# Reading the interface between a minibinder and an Albugo protein

The starting design is a 72-residue minibinder whose two helices lie against a mitochondrial glyco protein from Albugo, possibly just one domain of it. All structures and outcomes here are computed predictions; none comes from an assay.

The target: MFRSATALLRVSRQLSATSIQSLRQTAAPKCLTQQRCSQFSSMPSLQAIFKREIVDEKGNCFESEAMQNLRTKLGKVFEIIEQPGSMKVELKGVMDKDHVHIYFNAQDTVESDDEWEDEEEEEFVDVADEEDEEETDELPAVRFIADISRGKEVLRFDCVASGNITIEKMRFIKDIDTVDDDEYTYEGPNFVDLEMDMQERLYEYLSDRFVDNDVGRFIAEYADLKEQKEYVSFLQNTAKFIK

The starting binder: SEERRAKGEQAMERLLMLLRGETKKIKKKFKENLRNGMDPDEAEEEFREDLERLFEQIAKNMREIYEKYFLQ

Here is the predicted structure of the unmutated complex.
Amino acid sequence: MFRSATALLRVSRQLSATSIQSLRQTAAPKCLTQQRCSQFSSMPSLQAIFKREIVDEKGNCFESEAMQNLRTKLGKVFEIIEQPGSMKVELKGVMDKDHVHIYFNAQDTVESDDEWEDEEEEEFVDVADEEDEEETDELPAVRFIADISRGKEVLRFDCVASGNITIEKMRFIKDIDTVDDDEYTYEGPNFVDLEMDMQERLYEYLSDRFVDNDVGRFIAEYADLKEQKEYVSFLQNTAKFIK
Amino acid sequence: SEERRAKGEQAMERLLMLLRGETKKIKKKFKENLRNGMDPDEAEEEFREDLERLFEQIAKNMREIYEKYFLQ
Repeated sequence: MFRSATALLRVSRQLSATSIQSLRQTAAPKCLTQQRCSQFSSMPSLQAIFKREIVDEKGNCFESEAMQNLRTKLGKVFEIIEQPGSMKVELKGVMDKDHVHIYFNAQDTVESDDEWEDEEEEEFVDVADEEDEEETDELPAVRFIADISRGKEVLRFDCVASGNITIEKMRFIKDIDTVDDDEYTYEGPNFVDLEMDMQERLYEYLSDRFVDNDVGRFIAEYADLKEQKEYVSFLQNTAKFIK
Repeated sequence: SEERRAKGEQAMERLLMLLRGETKKIKKKFKENLRNGMDPDEAEEEFREDLERLFEQIAKNMREIYEKYFLQ
């Protein structure tokens, strides 16, 4: 057990103070600003800059063969649903009379919580912690929902994808058509509070419905690719507009 | 066995991901409470209580995982 909240609070404050030091170490802006000061008439046009970026970023939008194989494997049991302009991705299937619905926002990562803290602390970003995170083989972590439905009843799992799956919370919804969440809604138990044999059987319950590490790996890897695809689309649409 | 150890390692990785994610949520809640005008001493007390409960549950789960997968 952590011995005191005061000690943990000091660690949080020290992480914030280290952020100032990290900003100083990242030093001056990129070299492009140094090159533009003497050549206004030779600066590339906004169109040329966008065209260059489109070419560069399209080179980064390839699915690996392993990812293509994973998509094909998942496609045998799920319909994968997405639309241009939306960060929402869904997998839907029917297994043994259960309707399985997995959905995520490709930008909903555990890491995005840190961005809010950094902004509130005036960019006291802890680069040392970022370097440690890079050195610790940090897995990308994307939040998703897995709904198991039978009629109007839904068993909802709040999960994290990071190369495997982790259940954070689970909740039972007696009637999905009338559910109306507010600040007083019981959102179910924290998963860590359940007895361990229940936790294990619930992971098996999901795995029997193909909500397993293949889904976890797909979500974690595809979220980044989806964002890249949408960024290329943004560049293309903006370049066309400003033309 | 090798399969048993692999299951224990996976369970530990899941537990660590929970700890990481829940700690960040508790820190965010603490900062929101301060921004919303909660008394700083009250906000610190709530933050400490949230972390103590979380770490107690994490420690319980960790011990159970160790006993099931690494001692047997």

The binder's first helix crosses the target's strands around Val160, Thr166 and Glu168. Its second runs along the target's Val192, Met196 and Glu200. Each step makes substitutions in the working design, the best binder so far, and is compared with it.

## The central strands and the helical rim

Binder Met17 rests on the target's Ala141, Val160 and Thr166, while binder Ile58 grazes target Val192. How does M17T/I58M bind compared with the working design? About as tightly, the prediction says, so neither substitution is kept. The binder shifts, Thr17 retains only the Thr166 contact, and Met58 still just brushes Val192. New packing elsewhere, on the target's Val192 and Met196, may offset the losses.

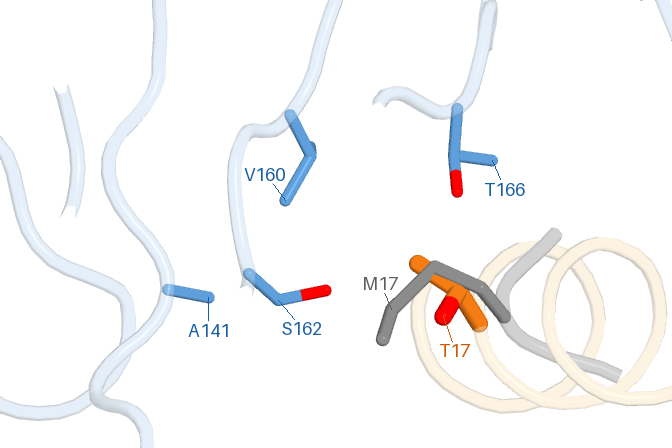
M17T, with the old side chain gray, the new one orange, and target Ala141, Val160, Ser162 and Thr166 blue. Here and below, any dashes link polar atoms that lie close in one sampled model; some don't hold up in repeat predictions, and the text doesn't count them.

Binder Glu44 hardly reaches target Ala5, and binder Tyr69 hydrogen-bonds to target Glu200. Does E44D/Y69L bind more tightly? No; predicted binding is weaker. Neither new residue holds a steady target contact. Leucine has no hydroxyl to offer Glu200, a plausible cause, although the two substitutions are not separated.

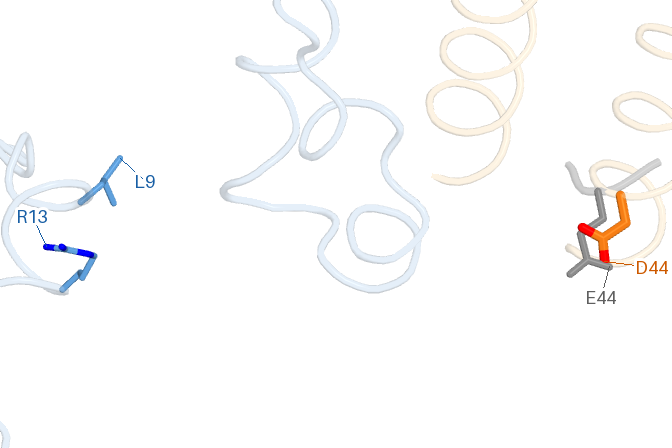
E44D, shown with target Leu9 and Arg13.

## The periphery and the Val192 patch

Binder Arg35 has no lasting contact with the target. Does R35V strengthen, weaken or preserve binding? It preserves it, by this computed estimate. The pose moves, but valine finds no partner either, and the working design stands.

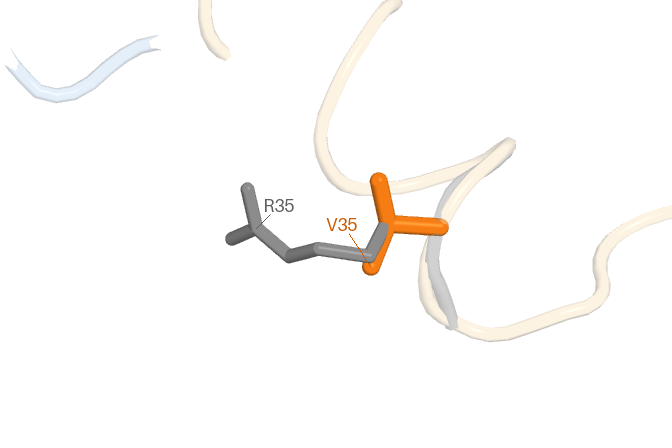
R35V, with the old binder laid onto the new pose and no target residue near enough to draw.

Binder Phe55, in the second helix, also lacks a regular partner on the target. Is binding diminished by F55Y? No, it is predicted to stay about level. The binder shifts without the added hydroxyl engaging the target, and Phe55 stays.

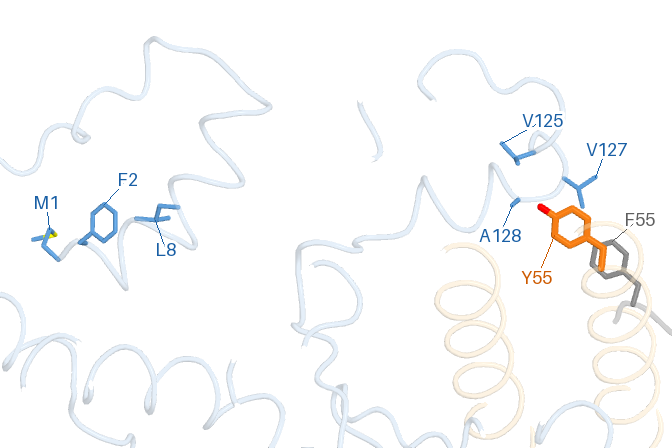
F55Y, shown with target Met1, Phe2, Leu8, Val125, Val127 and Ala128.

Binder Leu51 lies against target Leu8. What is the verdict on L51R? Unfavorable: weaker predicted binding. Arg51 makes no steady contact, and in the altered pose binder Lys24 leaves target Val110 while binder Lys25 loses its salt bridge to target Glu168. A charge probably suits this nonpolar spot poorly.

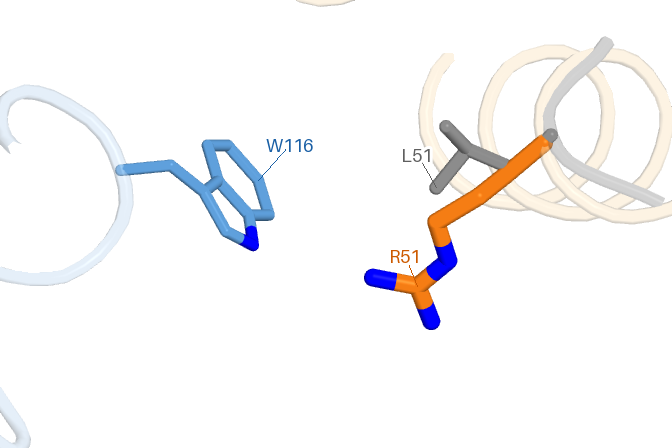
L51R and target Trp116, with the old binder laid onto the new pose.

Binder Leu18 nestles among the target's Thr166, Glu168 and Val192, whereas binder Phe55 has no steady contact. Is L18A/F55L a better, worse or equivalent binder? Worse, as modelled. The pose shifts, Ala18 only skims Thr166 and Val192, and Leu55 remains unengaged. Lost bulk at position 18 is the likelier cause, though position 55 may contribute.

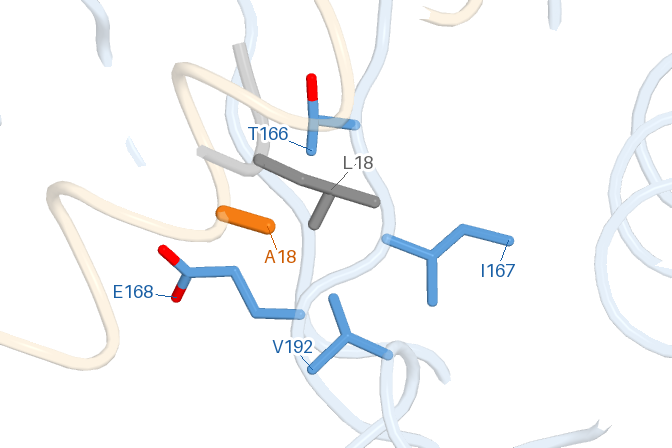
L18A, shown with target Thr166, Ile167, Glu168 and Val192.

## Along the binder's first helix

Binder Lys27 has no settled target contact at this stage. How does K27N compare with the working design? It is expected to bind much the same. The pose changes, but asparagine picks up no partner, and the starting sequence remains the working design.

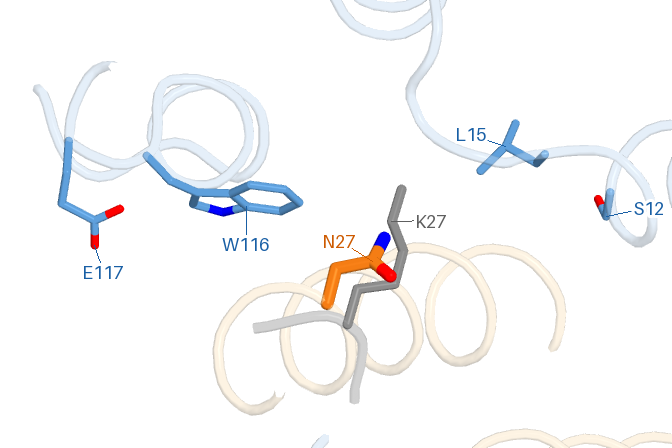
K27N, shown with target Ser12, Leu15, Trp116 and Glu117.

Binder Ala11 makes no consistent contact with the target. Does A11M bind more tightly? Yes, the prediction is for tighter binding, and Met11 joins the working design. In an adjusted pose, it leans on target Tyr203. Its long, flexible, nonpolar side chain seems to reach an aromatic surface that alanine's methyl cannot.

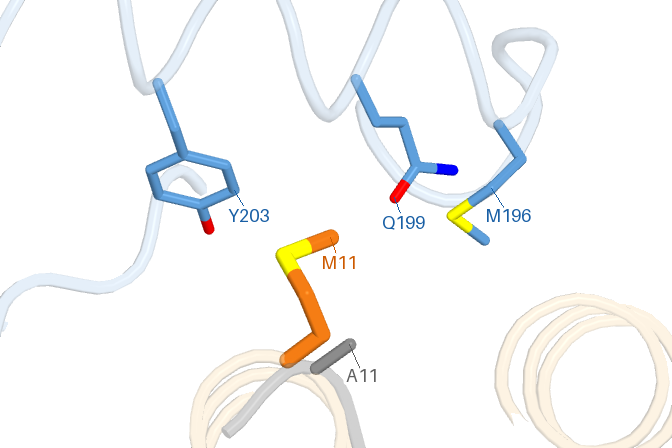
A11M, shown with target Met196, Gln199 and Tyr203.

Binder Glu22 sits near target Glu168, one negative charge beside another. Would you expect E22Q to strengthen, weaken or preserve binding? It weakens it greatly, by this prediction. The variant cannot be placed reliably on the target, so there are no new contacts to read. Removing an apparent repulsion sounds helpful, and the earlier contacts do not explain the loss.

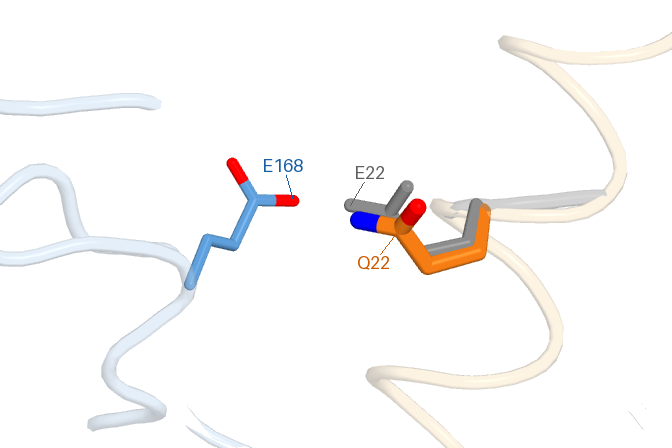
E22Q and target Glu168, with the variant laid onto the earlier design's pose.

Binder Met11 now rests on target Tyr203. Is binding diminished by M11K? Yes, predicted binding is sharply diminished, and no dependable pose emerges. Lysine is also long and flexible, so the likely trouble is its charged tip, which is costly to shield from water.

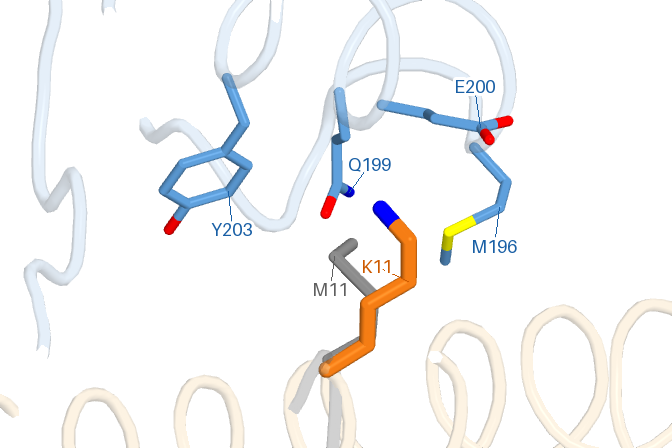
M11K, laid onto the earlier design's pose, with target Met196, Gln199, Glu200 and Tyr203.

In the working design, binder Lys31 forms a salt bridge with target Glu117. What is the verdict on K31R? Indifferent: no real change is predicted, and lysine stays. Arginine makes the same bridge, suggesting that either positive side chain serves.

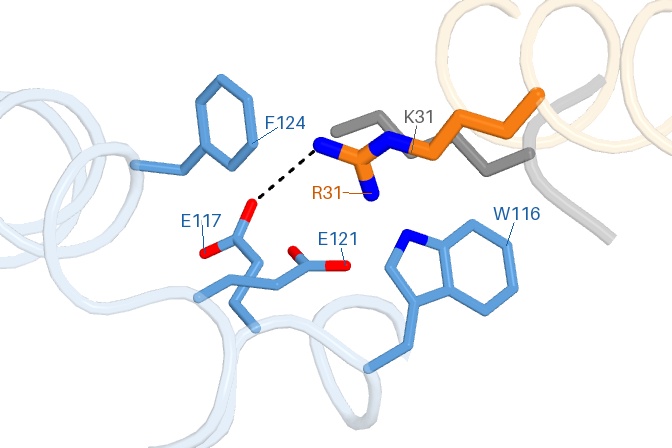
K31R, shown with target Trp116, Glu117, Glu121 and Phe124.

Binder Met11 and Arg14 both touch target Tyr203; Arg14 also presses on target Thr166 and hydrogen-bonds to the backbone of target Ile165. Is M11W/R14L better, worse or equivalent? Far worse in the prediction, with no trustworthy placement on the target. Tryptophan may be too bulky, and leucine's side chain cannot donate arginine's hydrogen bond, but this step cannot divide the blame.

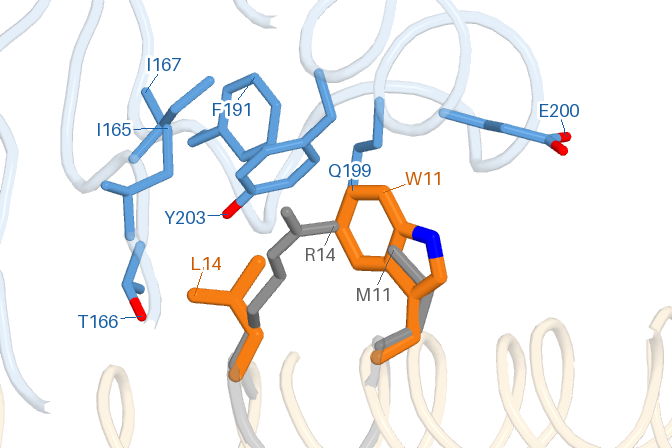
M11W/R14L, laid onto the earlier design's pose, with target residues including Ile165, Thr166 and Tyr203.

## Around the target's Val160 and Gln199

Binder Gly21 lies just within reach of the target's Val110 and Arg143, and binder Glu44 now has no steady contact. How does G21I/E44F bind compared with the working design? More tightly, as computed, and both substitutions are carried forward. Ile21 settles against the target's Val160 and Glu168, while Phe44 finds no target partner. Elsewhere, binder Lys60 gains a salt bridge to target Glu195. Filling the space above glycine is an appealing explanation, though neither substitution is made alone.

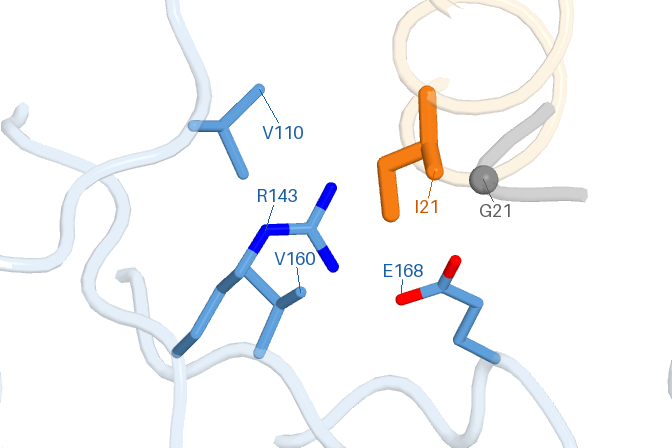
G21I, shown with target Val110, Arg143, Val160 and Glu168.

With binder Ile21 seated on the target's Val160 and Glu168, does I21Q bind more tightly? No; modelled binding is weaker. Gln21 touches the target's Val110 and Glu168 and even hydrogen-bonds to its Arg143, but it leaves Val160, and binder Met17 loses target Ala141. Nonpolar packing appears to be worth more here than a new hydrogen bond.

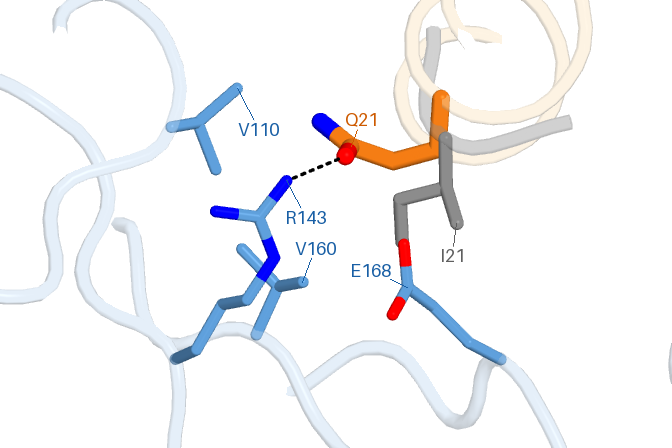
I21Q, shown with target Val110, Arg143, Val160 and Glu168.

Binder Leu15 makes only glancing contact with target Val192. Does L15Q strengthen, weaken or preserve binding? It strengthens it, by this computed estimate, and enters the working design. Gln15 hydrogen-bonds to target Gln199, taking over from binder Asn61, and binder Ile58 closes onto Val192. Unlike at position 21, glutamine here seems to gain a polar partner while giving up little packing.

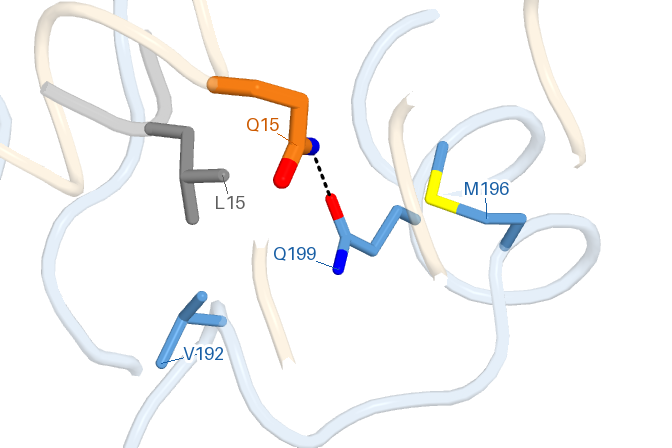
L15Q, shown with target Val192, Met196 and Gln199.

## Around the target's Asn164 and Glu111

Binder Gln10 lies against target Asn164 and hydrogen-bonds to it and to target Asn213. Binder Arg14 holds the target's Ile165 backbone and rests on its Tyr203. Is binding diminished by Q10Y/R14Y? Yes, severely, according to the prediction. Tyr10 scarcely reaches the asparagines, Tyr14 keeps only the Tyr203 contact, and binder Met11 loses that ring. The missing hydrogen bonds probably matter, though each substitution's share is unknown.

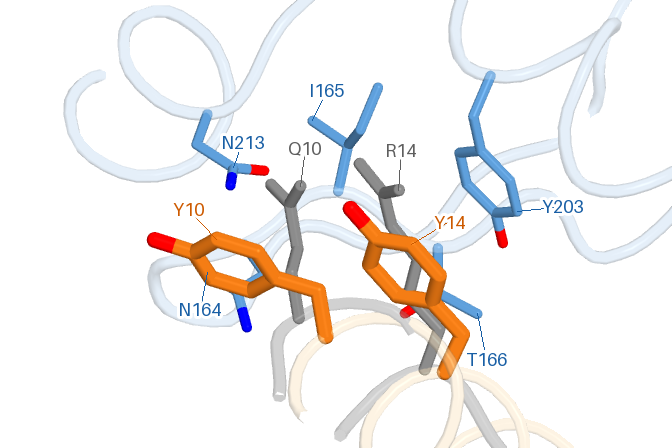
Q10Y/R14Y, shown with target Asn164, Ile165, Thr166, Tyr203 and Asn213.

Binder Arg20 forms salt bridges with the target's Glu111 and Asp137. Binder Asn61 hydrogen-bonds to the target's Val192 backbone and touches its Met196. What is the verdict on R20F/N61I? Unfavorable: binding is expected to weaken. Phe20 meets target Val110, and Ile61 keeps Met196 but loses the backbone bond, which binder Gln57 takes up. The added nonpolar contact apparently does not repay the polar losses from the pair.

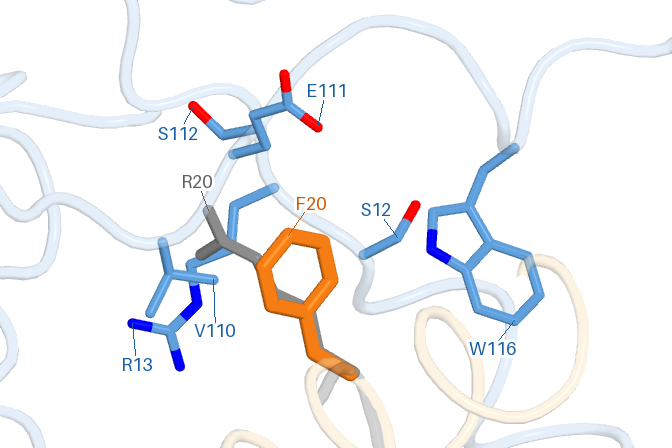
R20F, with the old binder laid onto the new pose and target residues including Val110, Glu111 and Trp116.

Binder Gln10 still bonds to the target's Asn164 and Asn213, and binder Met17 covers the target's Ala141, Val160 and Thr166. Is Q10S/M17F better, worse or equivalent? Much worse, as modelled. Ser10 loses steady contact, Phe17 keeps methionine's partners and adds target Ser162, and binder Arg20 loses its bridge to target Glu111. Serine may be too short, or the ring may disturb its neighbors; the pair leaves both possibilities open.

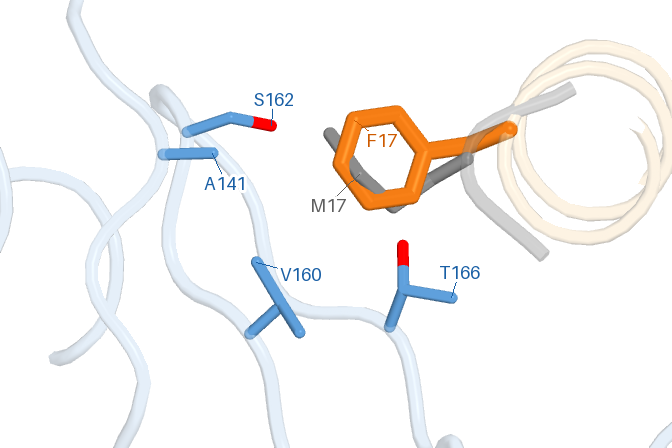
M17F, shown with target Ala141, Val160, Ser162 and Thr166.

## The interface as a whole

The best design overall carries A11M/L15Q/G21I/E44F. It is predicted to bind far better than the starting design, and its interface is modelled with confidence.

Its sequence: SEERRAKGEQMMERQLMLLRIETKKIKKKFKENLRNGMDPDEAFEEFREDLERLFEQIAKNMREIYEKYFLQ

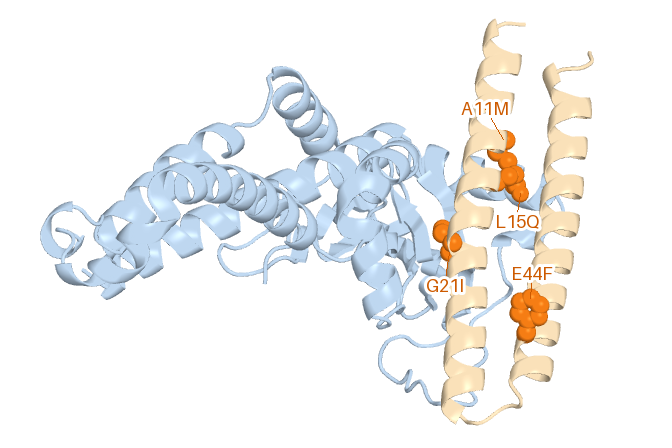
The whole final complex, with the target pale blue, the binder pale orange, and side chains that differ from the start as orange spheres.

So what does this target want from a binder? The predictions favor a nonpolar stripe along the first helix: Met11 on target Tyr203, Leu18 on the target's Thr166 and Val192, and Ile21 on the target's Val160 and Glu168. Binder Met17 belongs to this stripe, although threonine is tolerated there alongside I58M.

Around the stripe, they favor polar side chains long enough to reach specific partners. The clearest case is binder Gln15 with target Gln199. Paired substitutions also suggest keeping the binder's Gln10 for target Asn164 and Asn213, its Arg14 and Asn61 for the target's backbone, its Arg20 for target Glu111 and Asp137, and its Tyr69 for target Glu200. Binder positions 27, 31, 35 and 55 accept the single substitutions tried, and Phe44 has no demonstrated role of its own.

The predictions disfavor a positive charge at binder position 11 or 51, glutamine at 21, and probably a small side chain at 18. They also strongly favor binder Glu22 over glutamine, however awkward it looks beside the target's Glu168.